Q: The target is a DinB family protein from Bacteroidota: MIFLQLSAQLNSLSQLLSKLTNEQYSNKIEHLANSSIGSHTRHIVELVKCLVDGYQKNEIDYINRSRNLSLETDKIQAQNALMQLDSSIRLADKQLRVIVEESVGNEKQEVFTTFYREIIYNTEHTIHHLALIRVALIEMKLDLVDANFGIANSTIKYKQGIQNE

The starting binder is a nanobody, numbered sequentially along its chain: EVQLLESGGGLVQPGGSLRLSCAASGFDFSDYVMSWVRQAPGKGPEWVSGISSSGFLTYYADSVKGRFTISRDNSKNTLYLQMNSLRAEDTAVYYCAKAKKYSFNPYDYDYRGQGTLVTVSS

Predicted complex (target, then binder):
Amino acid sequence: MIFLQLSAQLNSLSQLLSKLTNEQYSNKIEHLANSSIGSHTRHIVELVKCLVDGYQKNEIDYINRSRNLSLETDKIQAQNALMQLDSSIRLADKQLRVIVEESVGNEKQEVFTTFYREIIYNTEHTIHHLALIRVALIEMKLDLVDANFGIANSTIKYKQGIQNE
Amino acid sequence: EVQLLESGGGLVQPGGSLRLSCAASGFDFSDYVMSWVRQAPGKGPEWVSGISSSGFLTYYADSVKGRFTISRDNSKNTLYLQMNSLRAEDTAVYYCAKAKKYSFNPYDYDYRGQGTLVTVSS
């Protein structure tokens, strides 16, 4: 099912957060332009939330989404958010509109998408930030995740020699 | 009407185990994050554990991690908390809570049951 990959990535992040102190969670990471594990976690949470909120309106606006900065510093709130979002993504597919902004004239346009396509997008977005979080763990010298953390499921299967099973 | 009925509390010696149950009715149990919140005498509520609607994600307060296990059976509309290696500090009334959708605050819930008392004493 299309939700399984996103759910697995959210769970992987939640398990990592359980192993961090709040200080480690919010520590600024030089190799990530002084961003933190917390800031990357907030980005994941907010984009998935934006998708879920937009589902009910048939319109997604990732540009003007709400922000909750406490997610960057409070790992308990972040873990609860991940759990809430995982519980909210299992919805029927349907056509949605995404608001985009062209650079010329700052005109806004709507493009068509589907909910399942946006689930795939958020899976890839989540994996991207988990890979950056792995950089943070390396800088902090924390050996808290396995080799598959922040790696797409298709890449894992390729490395294991399992394809098209 | 939403109902959450906790059971399984009691008196137990330190190092002992208890299994709490919460029977849910009046809502689509499989759609909601569920949690356990406890309140010791003279203290404010403490969030203990949460579980996603499918059961796939679980999360624990640091004070209970490794000792408590949350689970759910959506076919029976029942939430569970397996408590092992109990300590005196675990003495509290334990509440099953139906989490408020889209709230990231673990203390923000739609309904809370009446609670079940767990007493850990030698």

A: All structures and outcomes here are computed predictions, untested by experiment.

Q: How do S53L and Y102T affect the binder's affinity?

A: Predicted affinity falls sharply. Binder Ser53 and Tyr102 make backbone hydrogen bonds to target Ser87 and Gln84 respectively, and the tyrosine rests against target Val52 and Ser88. The mutant has no reliable pose, so crowding by leucine and loss of the ring are only possible causes.

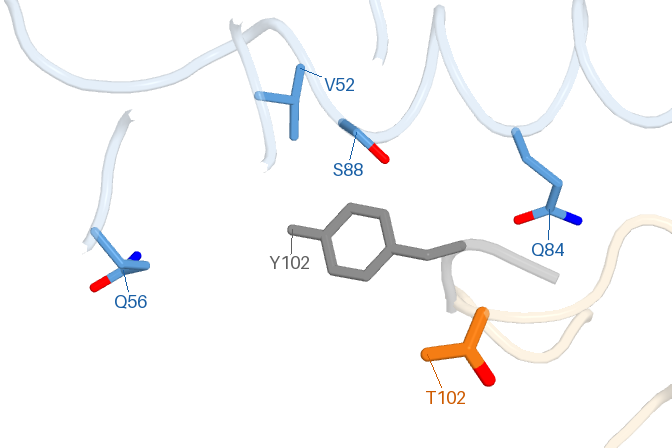
Y102T, old side chain gray and new orange, with target Val52, Gln56, Gln84 and Ser88 in blue. Here and below, any dashes link polar atoms that lie close in one sampled model; only those that persist from model to model count as bonds in the text.

Q: Would V33N with L57D bind any differently from the parent sequence?

A: Yes, far more weakly in the model, with no dependable pose. Binder Val33 covers target Met83 and Gln84, while binder Leu57 meets target Leu10, Leu82 and Asp86. Polar replacements probably suit this largely greasy patch poorly, especially aspartate beside another acid.

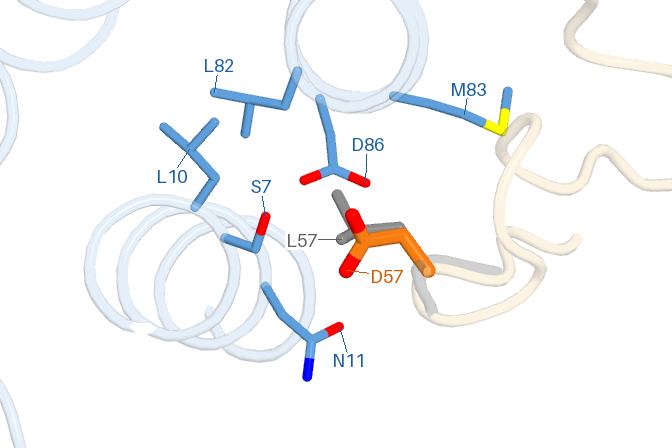
L57D overlaid on the parent pose, near target Leu10, Leu82, Met83 and Asp86.

Q: Good or bad for binding: F104H with P106Y?

A: Good, by prediction, and both enter the parent sequence. Binder Phe104 lies against target Val45, Leu71, Gln77 and Ala81. In the mutant's shifted pose, binder Tyr106 takes over that patch, whereas the proline meets only target Asn80. Binder His104 just grazes the surface, and binder Tyr107 gains a hydrogen bond to target Asp74. One aromatic ring seems to stand in for another.

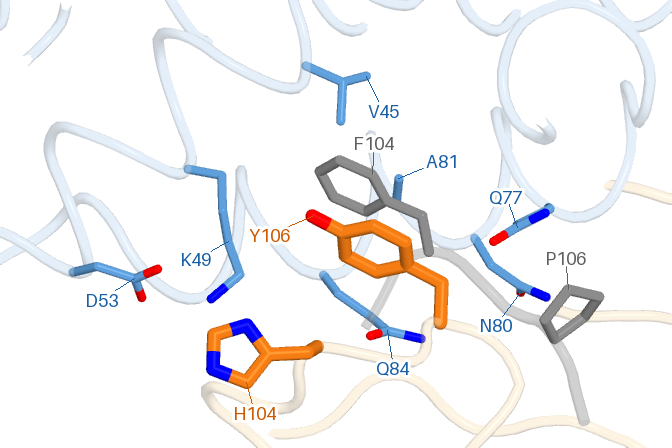
F104H and P106Y, with the parent overlaid on the new pose, near target Val45, Lys49, Gln77 and Ala81.

Q: With S103I and Y107F, is binding tightened or loosened?

A: Greatly loosened, by the look of the prediction, which settles on no pose. Binder Ser103 only brushes target Lys49, but binder Tyr107 hydrogen-bonds to target Asp74 and the Gln77 backbone. Losing the tyrosine hydroxyl may matter, though isoleucine could contribute.

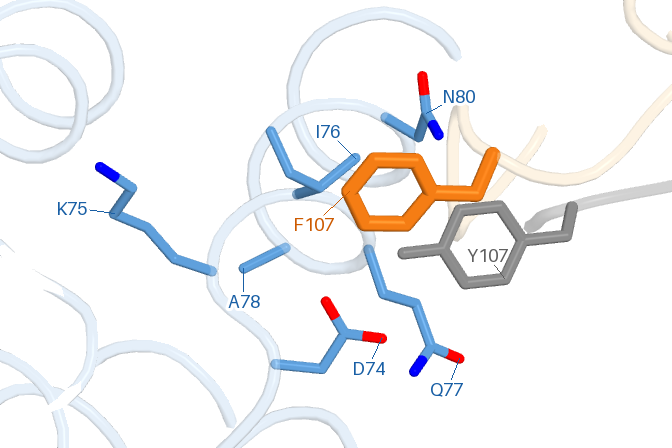
Y107F overlaid on the parent pose, near target Asp74, Ile76 and Gln77.

Q: What do Y106P and Y107N do to affinity?

A: Computed affinity drops steeply, and the pose is uncertain. Both tyrosines lie along the target helix around Gln77, so the smaller replacements probably give up considerable packing.

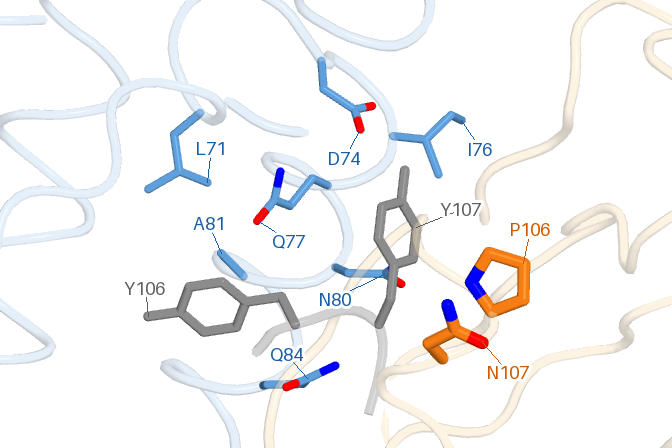
Y106P and Y107N overlaid on the parent pose, near target Leu71, Asp74 and Gln77.

Q: Would Y106P with Y107W change binding?

A: Yes, it is predicted to be much weaker, again without a trustworthy pose. Tryptophan keeps an aromatic ring at binder position 107, but may not reproduce tyrosine's hydrogen bonds to target Asp74 and Gln77. Its effect cannot be separated from the proline's.

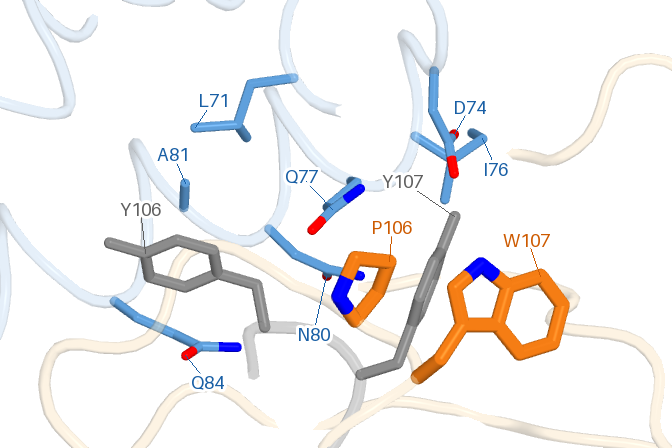
Y106P and Y107W overlaid on the parent pose, near target Asp74, Ile76 and Gln77.

Q: Is K101L with Y109F good or bad for binding?

A: Bad, in the model. Binder residue 101 hardly reaches the target either way, while Y109F removes a hydrogen bond to target Asn80, a plausible cost. Binder Tyr106 also loses its contact with target Val45 and its backbone bond to target Gln84.

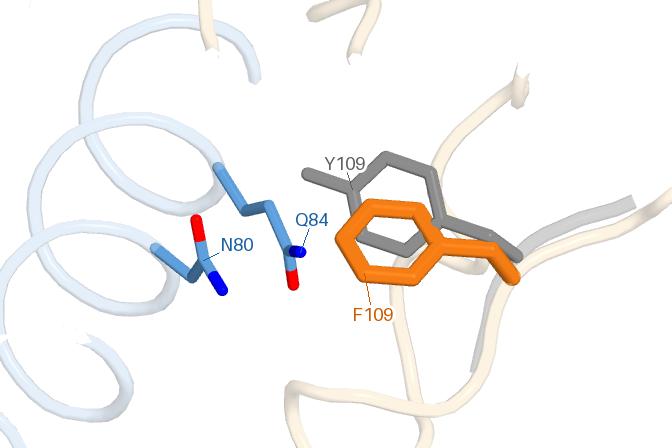
Y109F beside target Asn80 and Gln84.

Q: Do F56I and H104V tighten or loosen binding?

A: They are predicted to tighten it, and both join the parent sequence. Binder Ile56 keeps phenylalanine's contact with target Asn11 and adds target Ser7, while binder residue 104 stays marginal. The pose shifts, bringing binder Trp47 against target Ile76, Asn80 and Met83, though binder Tyr59 loses a hydrogen bond. The added nonpolar packing may explain the gain.

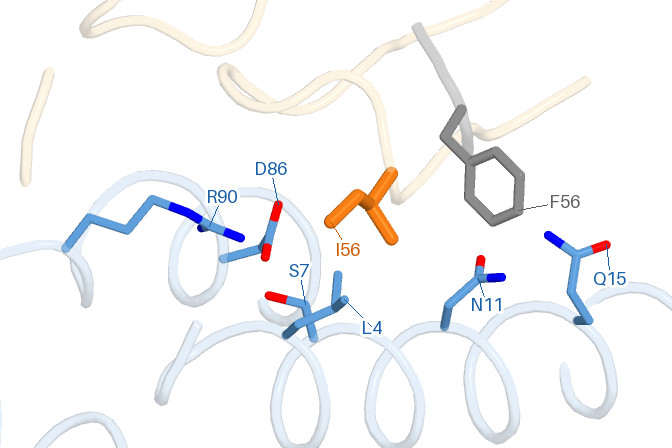
F56I among target Leu4, Ser7, Asn11 and Arg90.

Q: How does affinity respond to S53I with Y109F?

A: Modelled affinity decreases greatly, with no convincing pose. Binder Ser53 hydrogen-bonds to target Ser87 through both backbone and side chain, whereas binder Tyr109 now has no lasting contact. Isoleucine may be too bulky for that close approach.

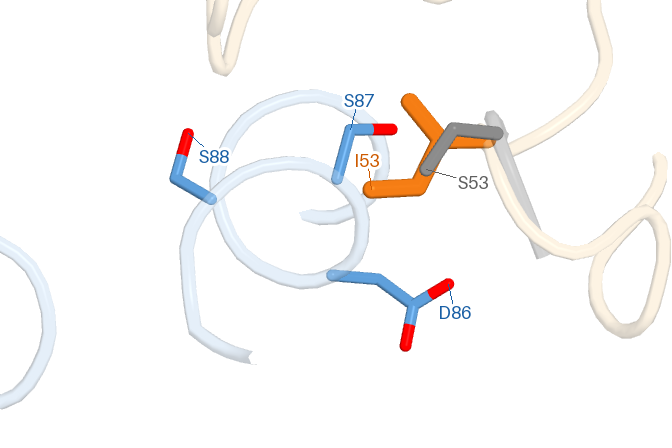
S53I overlaid on the parent pose, near target Asp86, Ser87 and Ser88.

Q: Would V33N with V104W bind any differently?

A: Yes, far more weakly by prediction, and it cannot be placed reliably. Asparagine again replaces the valine covering target Met83 and Gln84, which suggests that this spot prefers a nonpolar group. Binder Val104 only skims target Asn68, but tryptophan's bulk could also interfere.

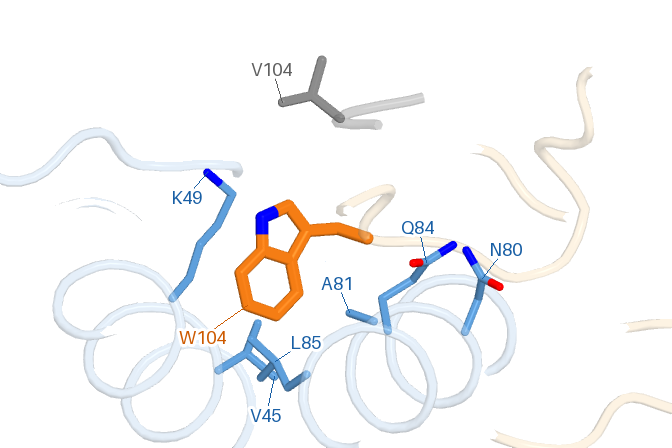
V104W overlaid on the parent pose, near target Val45, Lys49, Ala81 and Leu85.

Q: Good or bad for binding: I51A with Y106R?

A: Neither, as computed, so the parent sequence stays. Binder residue 51 only brushes target Met83 in both forms. Binder Arg106 meets target Ile76 instead of Gln77 and Asn80. Binder Trp47 loses its packing while binder Thr58 gains a backbone bond to target Gln15, so the changes may cancel.

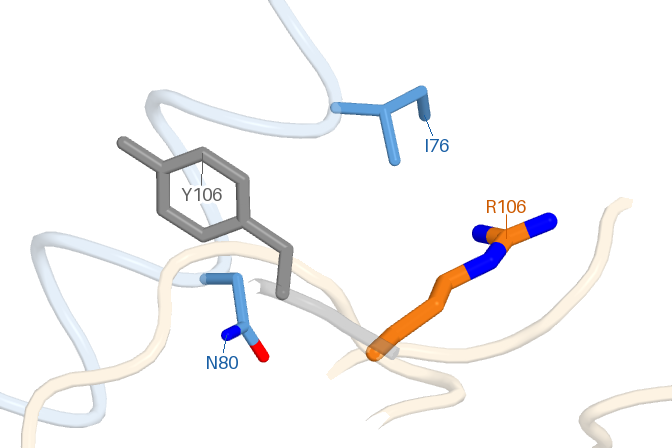
Y106R, with the parent overlaid on the new pose, near target Ile76 and Asn80.

Q: With Y106P and Y107S, is binding tighter or looser?

A: Much looser, the model suggests. Binder Tyr106's packing against target Gln77 and Asn80 disappears, and neither new residue holds a contact. Binder Val33 and Trp47 also lose contacts, hinting at a wider disturbance.

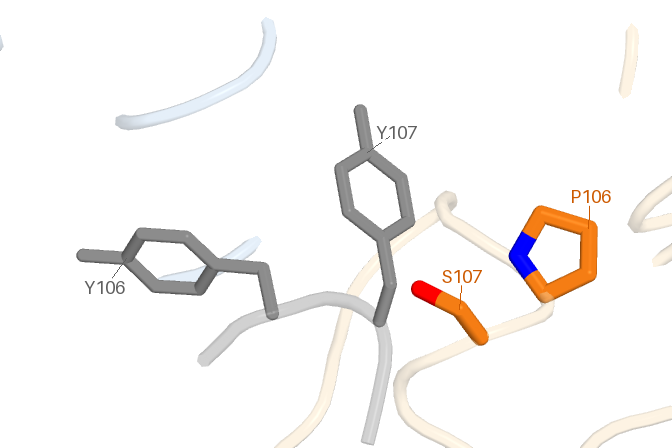
Y106P and Y107S, with the parent overlaid on the new pose and no target residue close enough to draw.

Q: What is the effect of A99K with Y107S on affinity?

A: Expected affinity falls a long way. Binder Ala99 grazes target Gln84, and lysine adds a hydrogen bond to target Asn80, while binder residue 107 has no stable contact before or after. These contacts do not explain the loss.

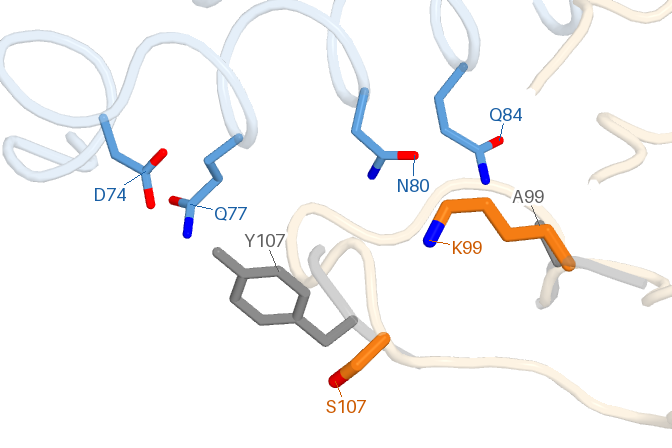
A99K and Y107S with target Asp74, Gln77, Asn80 and Gln84.

Q: Would I56R with Y107I alter binding?

A: Yes, predicted binding is far weaker, with no clear pose. Arginine may fit poorly where binder Ile56 meets target Ser7 and Asn11, near the positive target Arg90. Replacing binder Tyr107 could equally be responsible.

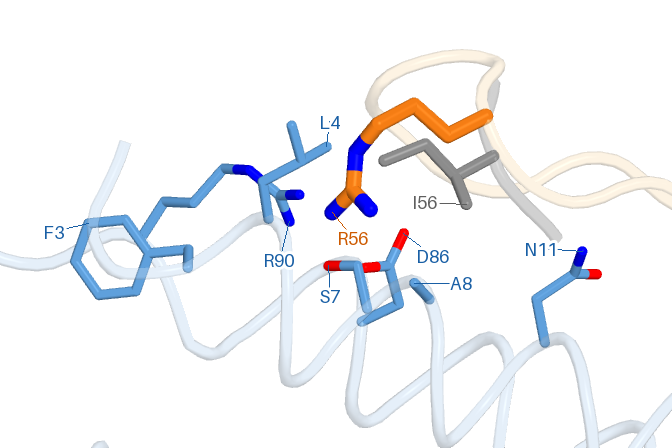
I56R overlaid on the parent pose, near target Ser7, Asn11 and Arg90.

Q: Is S53G with Y106P good or bad for binding?

A: Good, according to the prediction, and both are kept. Binder Gly53 retains the backbone bond to target Ser87, and binder Pro106 rests on target Ile76 and Asn80 rather than Gln77 and Asn80. Binder Trp47 loses its packing, but binder Lys101 gains hydrogen bonds to target Ser87 and Ser88, and binder Tyr102 reaches target Lys49. The smaller residues may let the loops settle differently. Unlike the earlier Y106P mutants, this one keeps binder Tyr107.

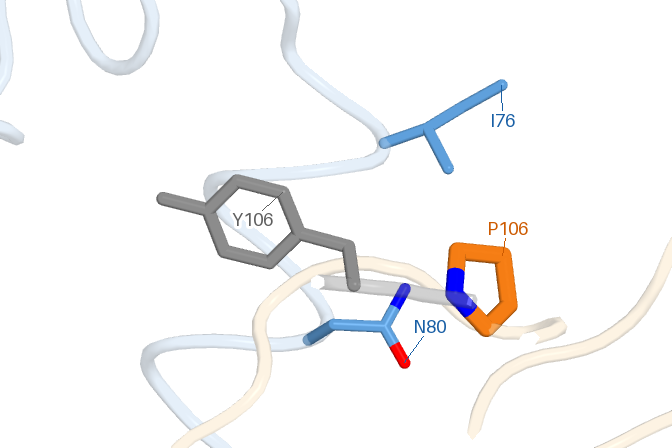
Y106P, with the parent overlaid on the new pose, near target Ile76 and Asn80.

Q: Which sequence ranks highest overall?

A: That last mutant, which has a confidently modelled interface and is predicted to bind far better than the start. Its net substitutions are S53G, F56I and F104V: EVQLLESGGGLVQPGGSLRLSCAASGFDFSDYVMSWVRQAPGKGPEWVSGISGSGILTYYADSVKGRFTISRDNSKNTLYLQMNSLRAEDTAVYYCAKAKKYSVNPYDYDYRGQGTLVTVSS

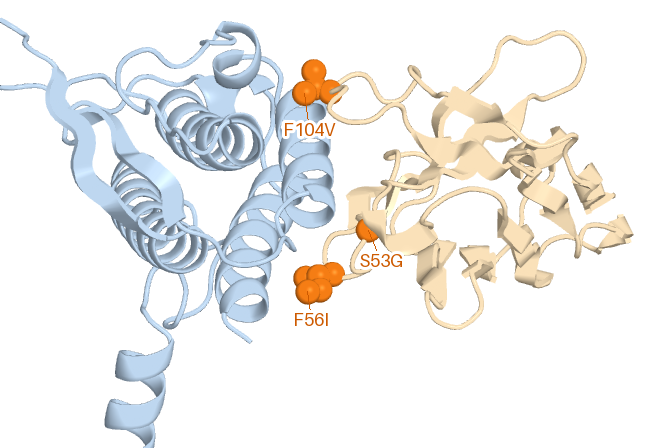
The final complex, target pale blue and binder pale orange, with side chains that differ from the start as orange spheres.

Q: What does this target want from a binder?

A: The predictions favor nonpolar packing along its helices: binder Val33, Leu57 and Tyr59 around target Met83, binder Ile56 against target Ser7 and Asn11, and compact binder Val104 and Pro106 along target Ile76 to Ala81. The ring of binder Tyr102 covers target Lys49 and Val52. Hydrogen bonds complete the interface, from binder Ser52 and Ser54 to target Asp86, from binder Gly53 and Lys101 to target Ser87, and from the binder backbone at 100, 102 and 103 to target Gln84.

Because the substitutions come in pairs, individual preferences remain inferences. The predictions favor a small residue at binder position 53 and disfavor polar or charged replacements at 33, 56 and 57. They also favor keeping binder Tyr102, Tyr107 and Tyr109. Every mutant lacking Tyr107 fares far worse, even when that tyrosine has no stable target contact, so it may help shape the binding loop.